A tyrosine sits in a loop beside a threonine, within a site that also offers two phenylalanines and several charged side chains. The site belongs to our target, the molybdopterin synthase sulfur carrier subunit from Oceanospirillaceae, and our binder is an antibody Fv. All structures and outcomes here are computed predictions, and real binding may differ.

Target: MIRVYFFAKIKEQLSLDFFDLDIKTPCTVFDIRKSLISEFNTYEKLFSIDYAICAVNQELSDEKKCVESNDEVAFFPPVTGG

Starting design: VH: QVQLQESGPGLVKPSETLSLTCTVSGFSISYYPWHWVRQAPGKGLEWLGVINADGDTYYNTPFTSRLTISVDTSKNQFSLKLSSVTAADTAVYYCAREGGGALEHWGQGTLVTVSS VL: EIVLTQSPDFQSVTPKEKVTITCRASQSVGYQLHWYQQKPDQSPKLLIKHISTLESGIPSRFSGSGSGTDFTLTINSLEAEDAATYYCQQGNGTPFTFGQGTKLEIK

Numbering runs sequentially along each chain. Binder residues are marked heavy or light, and all others belong to the target. Each round is compared with the baseline, the best design so far.

## Round 1: CDR-L3 neighbours

Light Asn92 grazes Ser38, Glu39 and Asn41, and light Gly93 just reaches Asn41. What do light N92Q and G93T, both larger, do here?

Result: They are predicted to weaken binding, and the baseline stays. No reliable pose emerges, so contacts cannot tell us why.

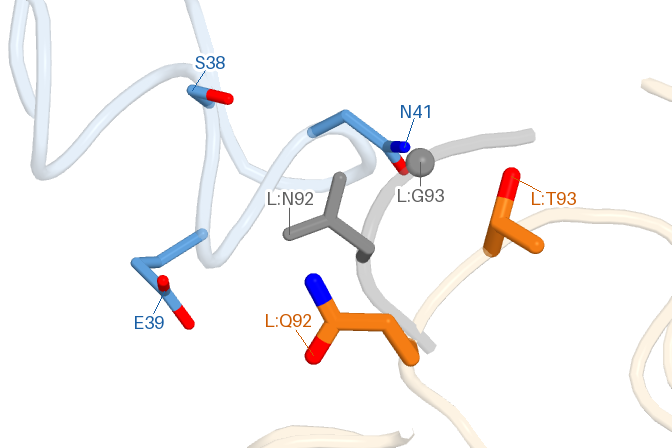
Light N92Q and G93T near Ser38, Glu39 and Asn41, with old side chains gray, new ones orange and target residues blue. Each close-up shows one of several predicted models, with close polar atoms joined by dashes; the text follows the consensus of the predictions, so the two can differ.

## Round 2: Valine and lysine

Heavy Gly99 brushes Leu14, Ser15 and Tyr43, while light Asn92 skims Glu39 and its neighbours. How do heavy G99V and light N92K fare?

Result: A predicted loss, so neither is kept. The binder's placement is uncertain; perhaps CDR-H3 needs glycine's small size.

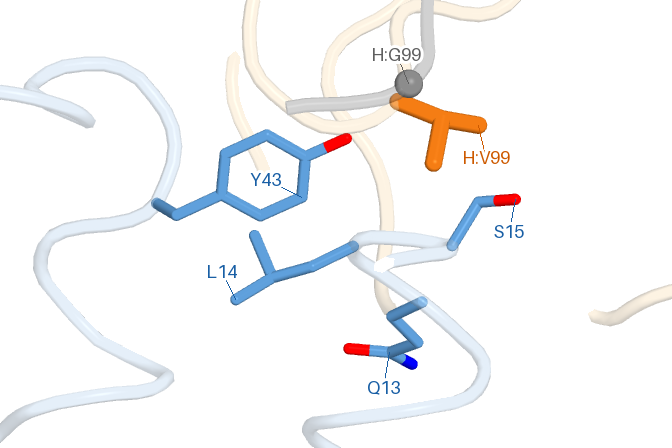
Heavy G99V beside Gln13, Leu14, Ser15 and Tyr43.

## Round 3: Aliphatic side chains

Heavy Ala53 has no steady contact, whereas heavy Glu98 hydrogen-bonds to Thr42 and rests against Tyr43. What follows from heavy A53L and E98V?

Result: The pair is predicted to be damaging and is dropped. There is no dependable pose, but valine's side chain cannot supply that hydrogen bond.

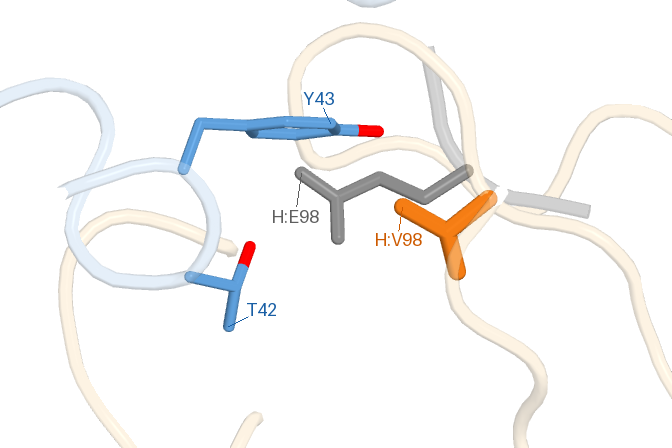
Heavy E98V with Thr42 and Tyr43.

## Round 4: Glutamine and aspartate

Heavy Ser30 grazes Gln13, and heavy Val50 lies against Thr42. What would you expect of heavy S30Q and V50D?

Result: Weaker binding is predicted, and the baseline holds. The pose is unresolved, though burying a charge against Thr42 could be costly.

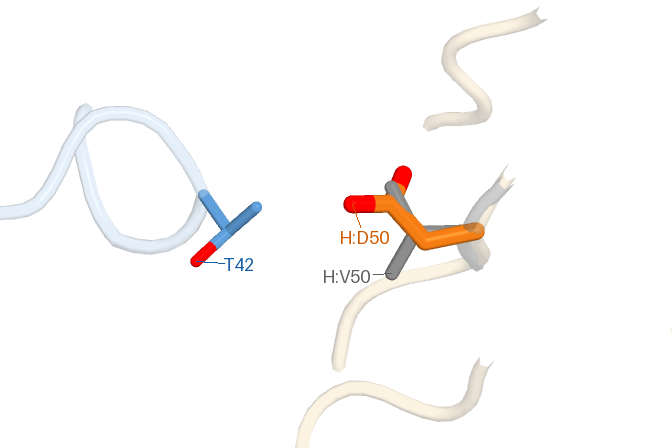
Heavy V50D near Thr42, laid onto the baseline's pose.

## Round 5: Around Thr42

Heavy Glu98 bonds to Thr42, and light Thr94 lightly touches Asn41 and Thr42. Do heavy E98F and light T94S suit this loop?

Result: They bring a predicted loss and are set aside. No clear pose is found; a ring may be a poor exchange for glutamate's polar tip.

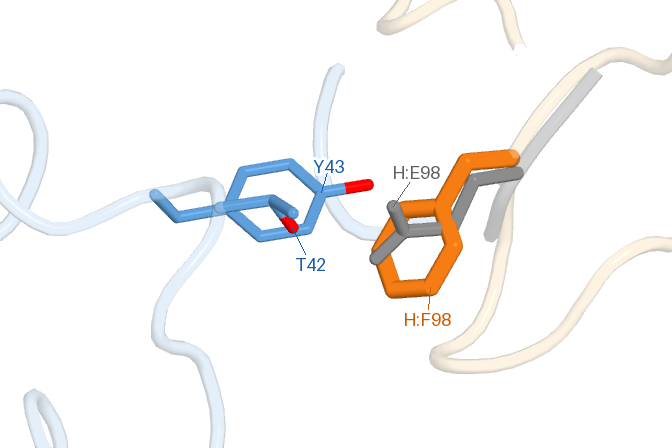
Heavy E98F overlaid on the baseline's pose, with Thr42 and Tyr43.

## Round 6: Two rings

Heavy Glu98 meets Thr42 and Tyr43, and light Gly91 just reaches Glu39. What happens with heavy E98H and light G91Y?

Result: Both are discarded, as together they are predicted to weaken binding. Without a trustworthy pose, a disrupted hydrogen bond and crowding by tyrosine are only possibilities.

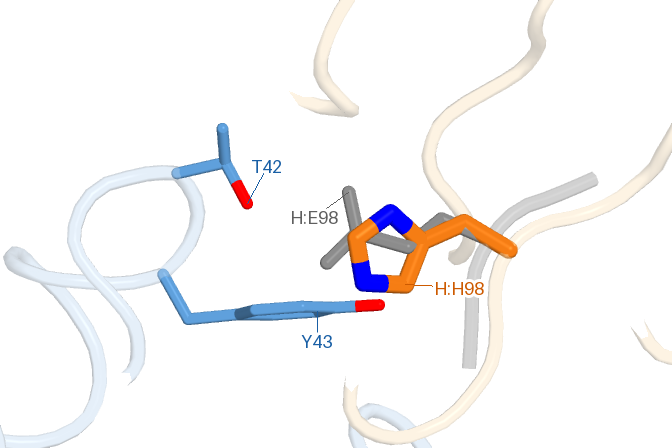
Heavy E98H beside Thr42 and Tyr43.

## Round 7: Two hydroxyls

Heavy Pro33 sits against Thr42 and Tyr43, and light Gln32 hydrogen-bonds to the Glu39 backbone. How do heavy P33T and light Q32Y compare?

Result: They are predicted to be damaging, leaving the baseline unchanged. The complex is poorly defined, but losing proline might loosen CDR-H1.

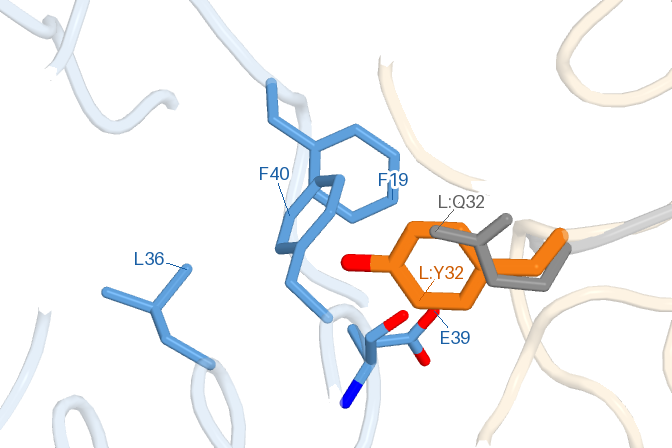
Light Q32Y on the baseline's pose, among Phe19, Leu36, Glu39 and Phe40.

## Round 8: Flexible side chains

Light His50 leans on Leu16 and Phe19, while light Phe96 brushes Thr42. What if light H50M and F96Q replace these rings?

Result: Another predicted loss, and neither carries forward. The modelled placement is too uncertain to explain it.

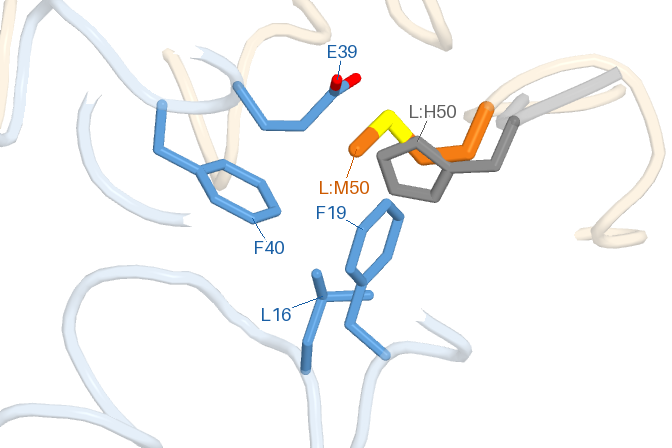
Light H50M with Leu16, Phe19, Glu39 and Phe40.

## Round 9: Aspartate and methionine

Heavy Tyr31 only skims Lys9 and Gln13, and light Gln32 bonds to the Glu39 backbone. Where do heavy Y31D and light Q32M take us?

Result: The pair is predicted to strengthen binding and becomes the baseline. Heavy Asp31 forms a salt bridge with Lys9, while light Met32 trades the hydrogen bond for packing against Phe19 and Phe40. Charge pairing is a plausible cause, although either substitution could contribute.

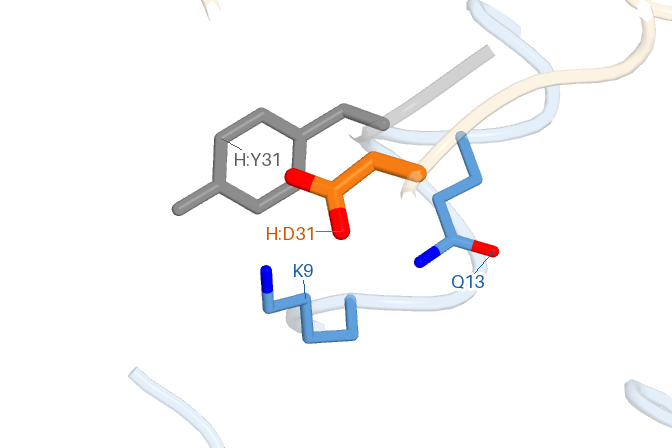
Heavy Y31D beside Lys9 and Gln13.

## Round 10: Around Phe19

In this baseline, light Tyr31 rests on Phe19 and light His50 on Leu16. What do light Y31K and H50I bring?

Result: A predicted gain, and both are kept. Light Lys31 still lies against Phe19 and adds a hydrogen bond to the Asp20 backbone, while light Ile50 touches both Leu16 and Phe19. Isoleucine and lysine's hydrocarbon stem probably suit this nonpolar patch.

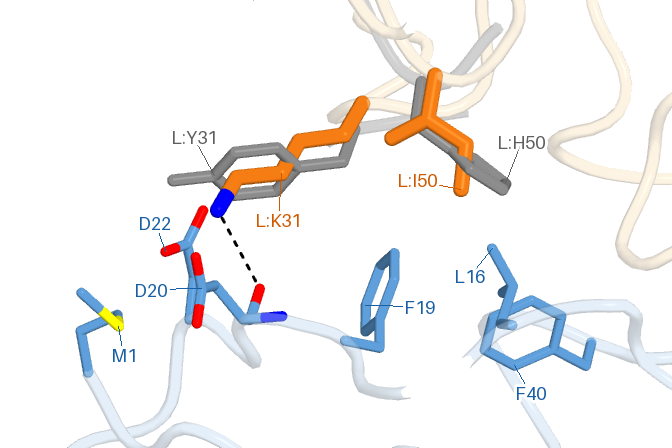
Light Y31K and H50I near Leu16, Phe19 and Asp20.

## Round 11: Tyrosine and threonine

Heavy Asp31 pairs with Lys9, and light Asn92 grazes Ser38, Glu39 and Asn41. How does the design respond to heavy D31Y and light N92T?

Result: Binding is predicted to weaken, so the baseline stands. Heavy Tyr31 merely brushes Gln13, and light Thr92 makes no lasting contact. The missing salt bridge is a likely cost.

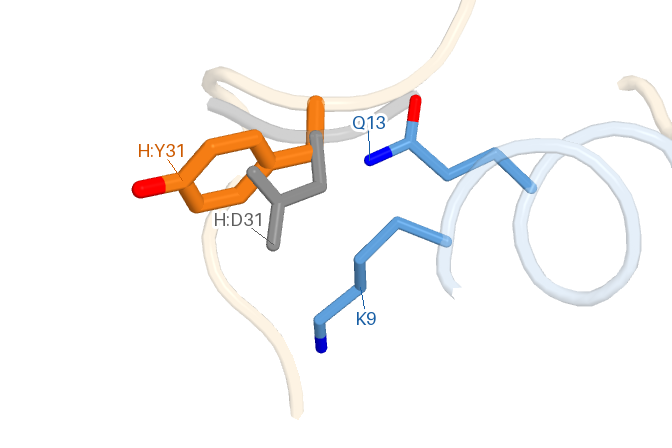
Heavy D31Y with Lys9 and Gln13.

## Round 12: Leucine and tyrosine

Heavy Ala53 lacks a steady partner, and light Asn92 only skims Ser38, Glu39 and Asn41. What comes of enlarging both, with heavy A53L and light N92Y?

Result: This is predicted to be advantageous, and both join the baseline. Heavy Leu53 packs against Tyr43 and shares a backbone-to-backbone hydrogen bond with Thr42; the backbone of light Tyr92 bonds to Asn41. Elsewhere, heavy Asp31 settles against Gln13 and light Lys49 against Leu16, though heavy Asp54 nears the like-charged Glu44. A closer overall fit may outweigh that repulsion. Heavy A53L also appears in round 3, which suggests that heavy E98V is the liability there.

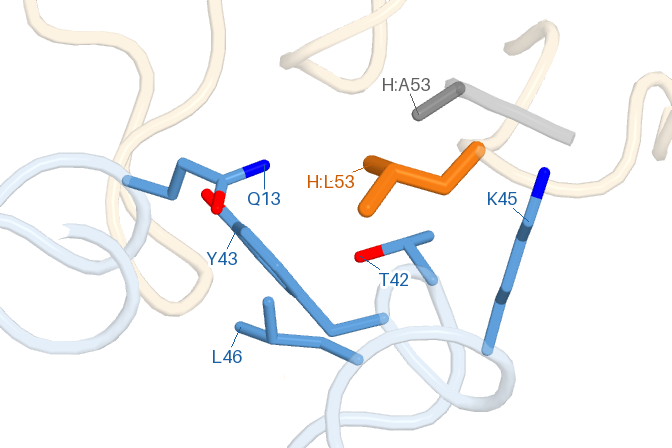
Heavy A53L among Gln13, Thr42, Tyr43, Lys45 and Leu46.

## Round 13: Moving a charge

Heavy Asp31 engages Lys9 and Gln13, while light Gly93 just reaches Asn41. What is the effect of heavy D31N with light G93E?

Result: A large predicted loss, and neither is retained. Heavy Asn31 keeps a backbone hydrogen bond to Gln13 but has no salt bridge, and light Glu93 only grazes Asn41. Heavy Pro33 and heavy Val50 also lose their packing on Thr42. As in round 11, the charge facing Lys9 seems to matter.

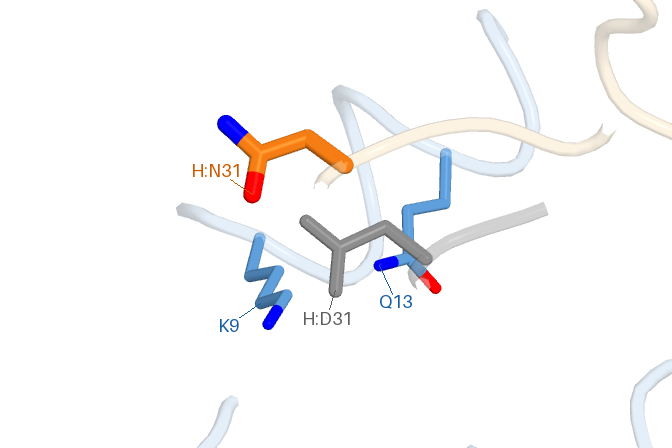
Heavy D31N near Lys9 and Gln13.

## Round 14: Around Ser15

Heavy Gly99 brushes Gln13, Leu14, Ser15 and Tyr43. Light Lys49, a framework residue, bonds to the Ser15 backbone and leans on Leu16. How do heavy G99H and light K49R fare?

Result: They are predicted to be severely damaging and are dropped. No reliable pose remains; as in round 2, a side chain at heavy 99 may crowd the interface.

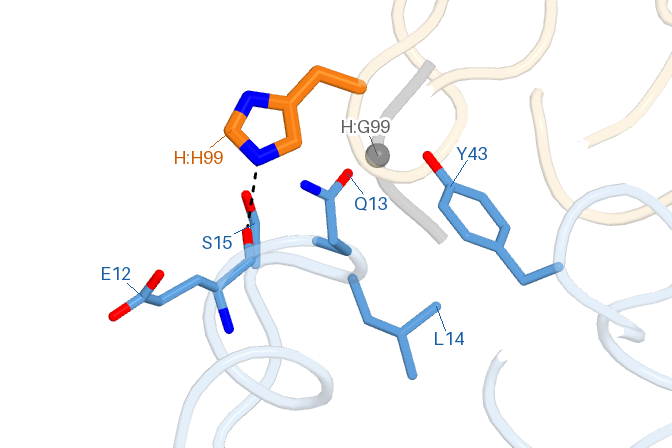
Heavy G99H with Glu12, Gln13, Leu14, Ser15 and Tyr43.

## Round 15: Small polar residues

Heavy Pro33 and heavy Glu98 both press against Thr42 and Tyr43, and the glutamate hydrogen-bonds to each. What about heavy P33N and E98T?

Result: Predicted binding weakens sharply, and the baseline is unchanged. The pose is uncertain, but threonine may be too short to reproduce glutamate's contacts.

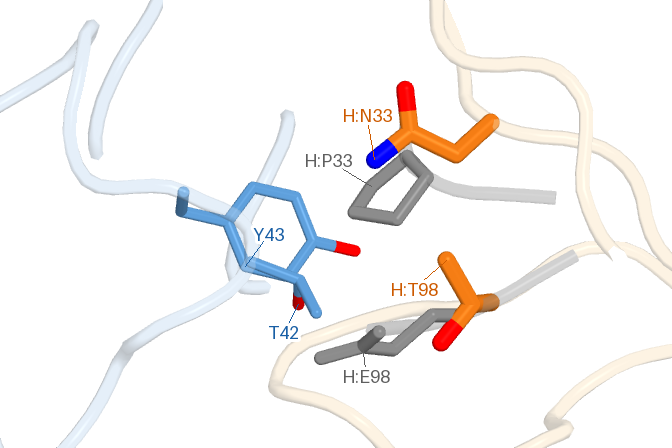
Heavy E98T and P33N beside Thr42 and Tyr43.

## Round 16: Within CDR-L1

Light Gly30 has no stable contact, and light Met32 lies against Phe19 and Phe40. Which way do light G30S and M32Q move the design?

Result: Toward a predicted gain, giving a new baseline. Light Ser30 hydrogen-bonds to Glu39, and light Gln32 regains its bond to that residue's backbone. Light Tyr92 now packs against Glu39 and heavy Leu53 against Leu46, although light Lys31 loses its Asp20 bond. Surrounding Glu39 may more than repay the lost methionine packing.

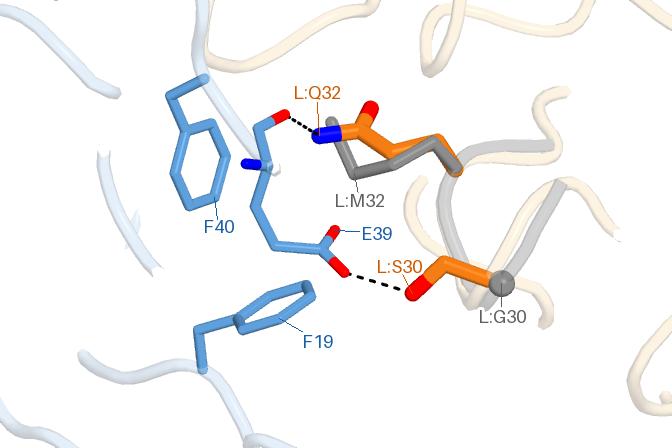
Light M32Q and G30S with Phe19, Glu39 and Phe40.

## Round 17: Serine and asparagine

Heavy Glu98 contacts Thr42 and Tyr43, while light Tyr92 meets Glu39 and Asn41. What do heavy E98S and light Y92N do?

Result: They are predicted to weaken binding greatly, and neither is kept. Heavy Ser98 retains only the backbone bond to Tyr43, and light Asn92 scarcely reaches Glu39. An extra hydrogen bond from light Gln32 to Glu39 apparently cannot compensate.

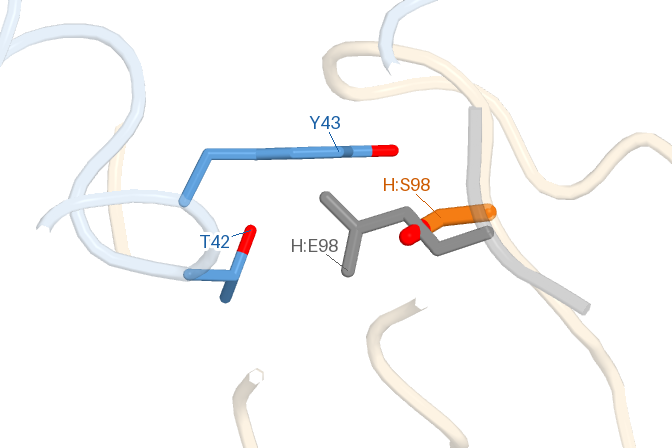
Heavy E98S near Thr42 and Tyr43.

## What the target wants

The best design comes from round 16 and is predicted to bind far better than the start. It carries heavy Y31D and A53L with light G30S, Y31K, H50I and N92Y.

Final design: VH: QVQLQESGPGLVKPSETLSLTCTVSGFSISDYPWHWVRQAPGKGLEWLGVINLDGDTYYNTPFTSRLTISVDTSKNQFSLKLSSVTAADTAVYYCAREGGGALEHWGQGTLVTVSS VL: EIVLTQSPDFQSVTPKEKVTITCRASQSVSKQLHWYQQKPDQSPKLLIKIISTLESGIPSRFSGSGSGTDFTLTINSLEAEDAATYYCQQGYGTPFTFGQGTKLEIK

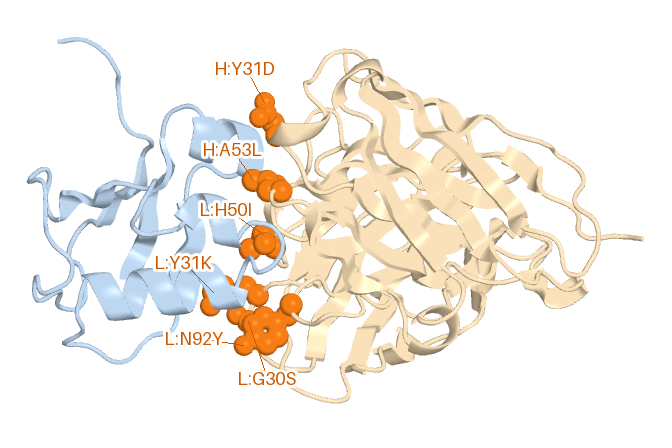
The whole final complex, target pale blue and binder pale orange, with side chains that differ from the start as orange spheres.

Because substitutions come in pairs, preferences at single positions are inferences. Around Thr42 and Tyr43, the predictions favor a hydrogen-bonding glutamate at heavy 98, supported by nonpolar heavy Pro33, Val50 and Leu53. They also favor an acid at heavy 31, facing Lys9.

On the light chain, they favor aliphatic packing against Phe19 from light Ile50 and Lys31, neutral hydrogen-bond donors at light 30 and 32 for Glu39, and a tyrosine at light 92 to lie against it.

The predictions argue against replacing heavy Glu98 or Pro33, neutralizing heavy Asp31 or putting an acid at heavy 50. They also favor leaving heavy 99 and light 93 as glycine, since every variant with a side chain at either position is a predicted loss.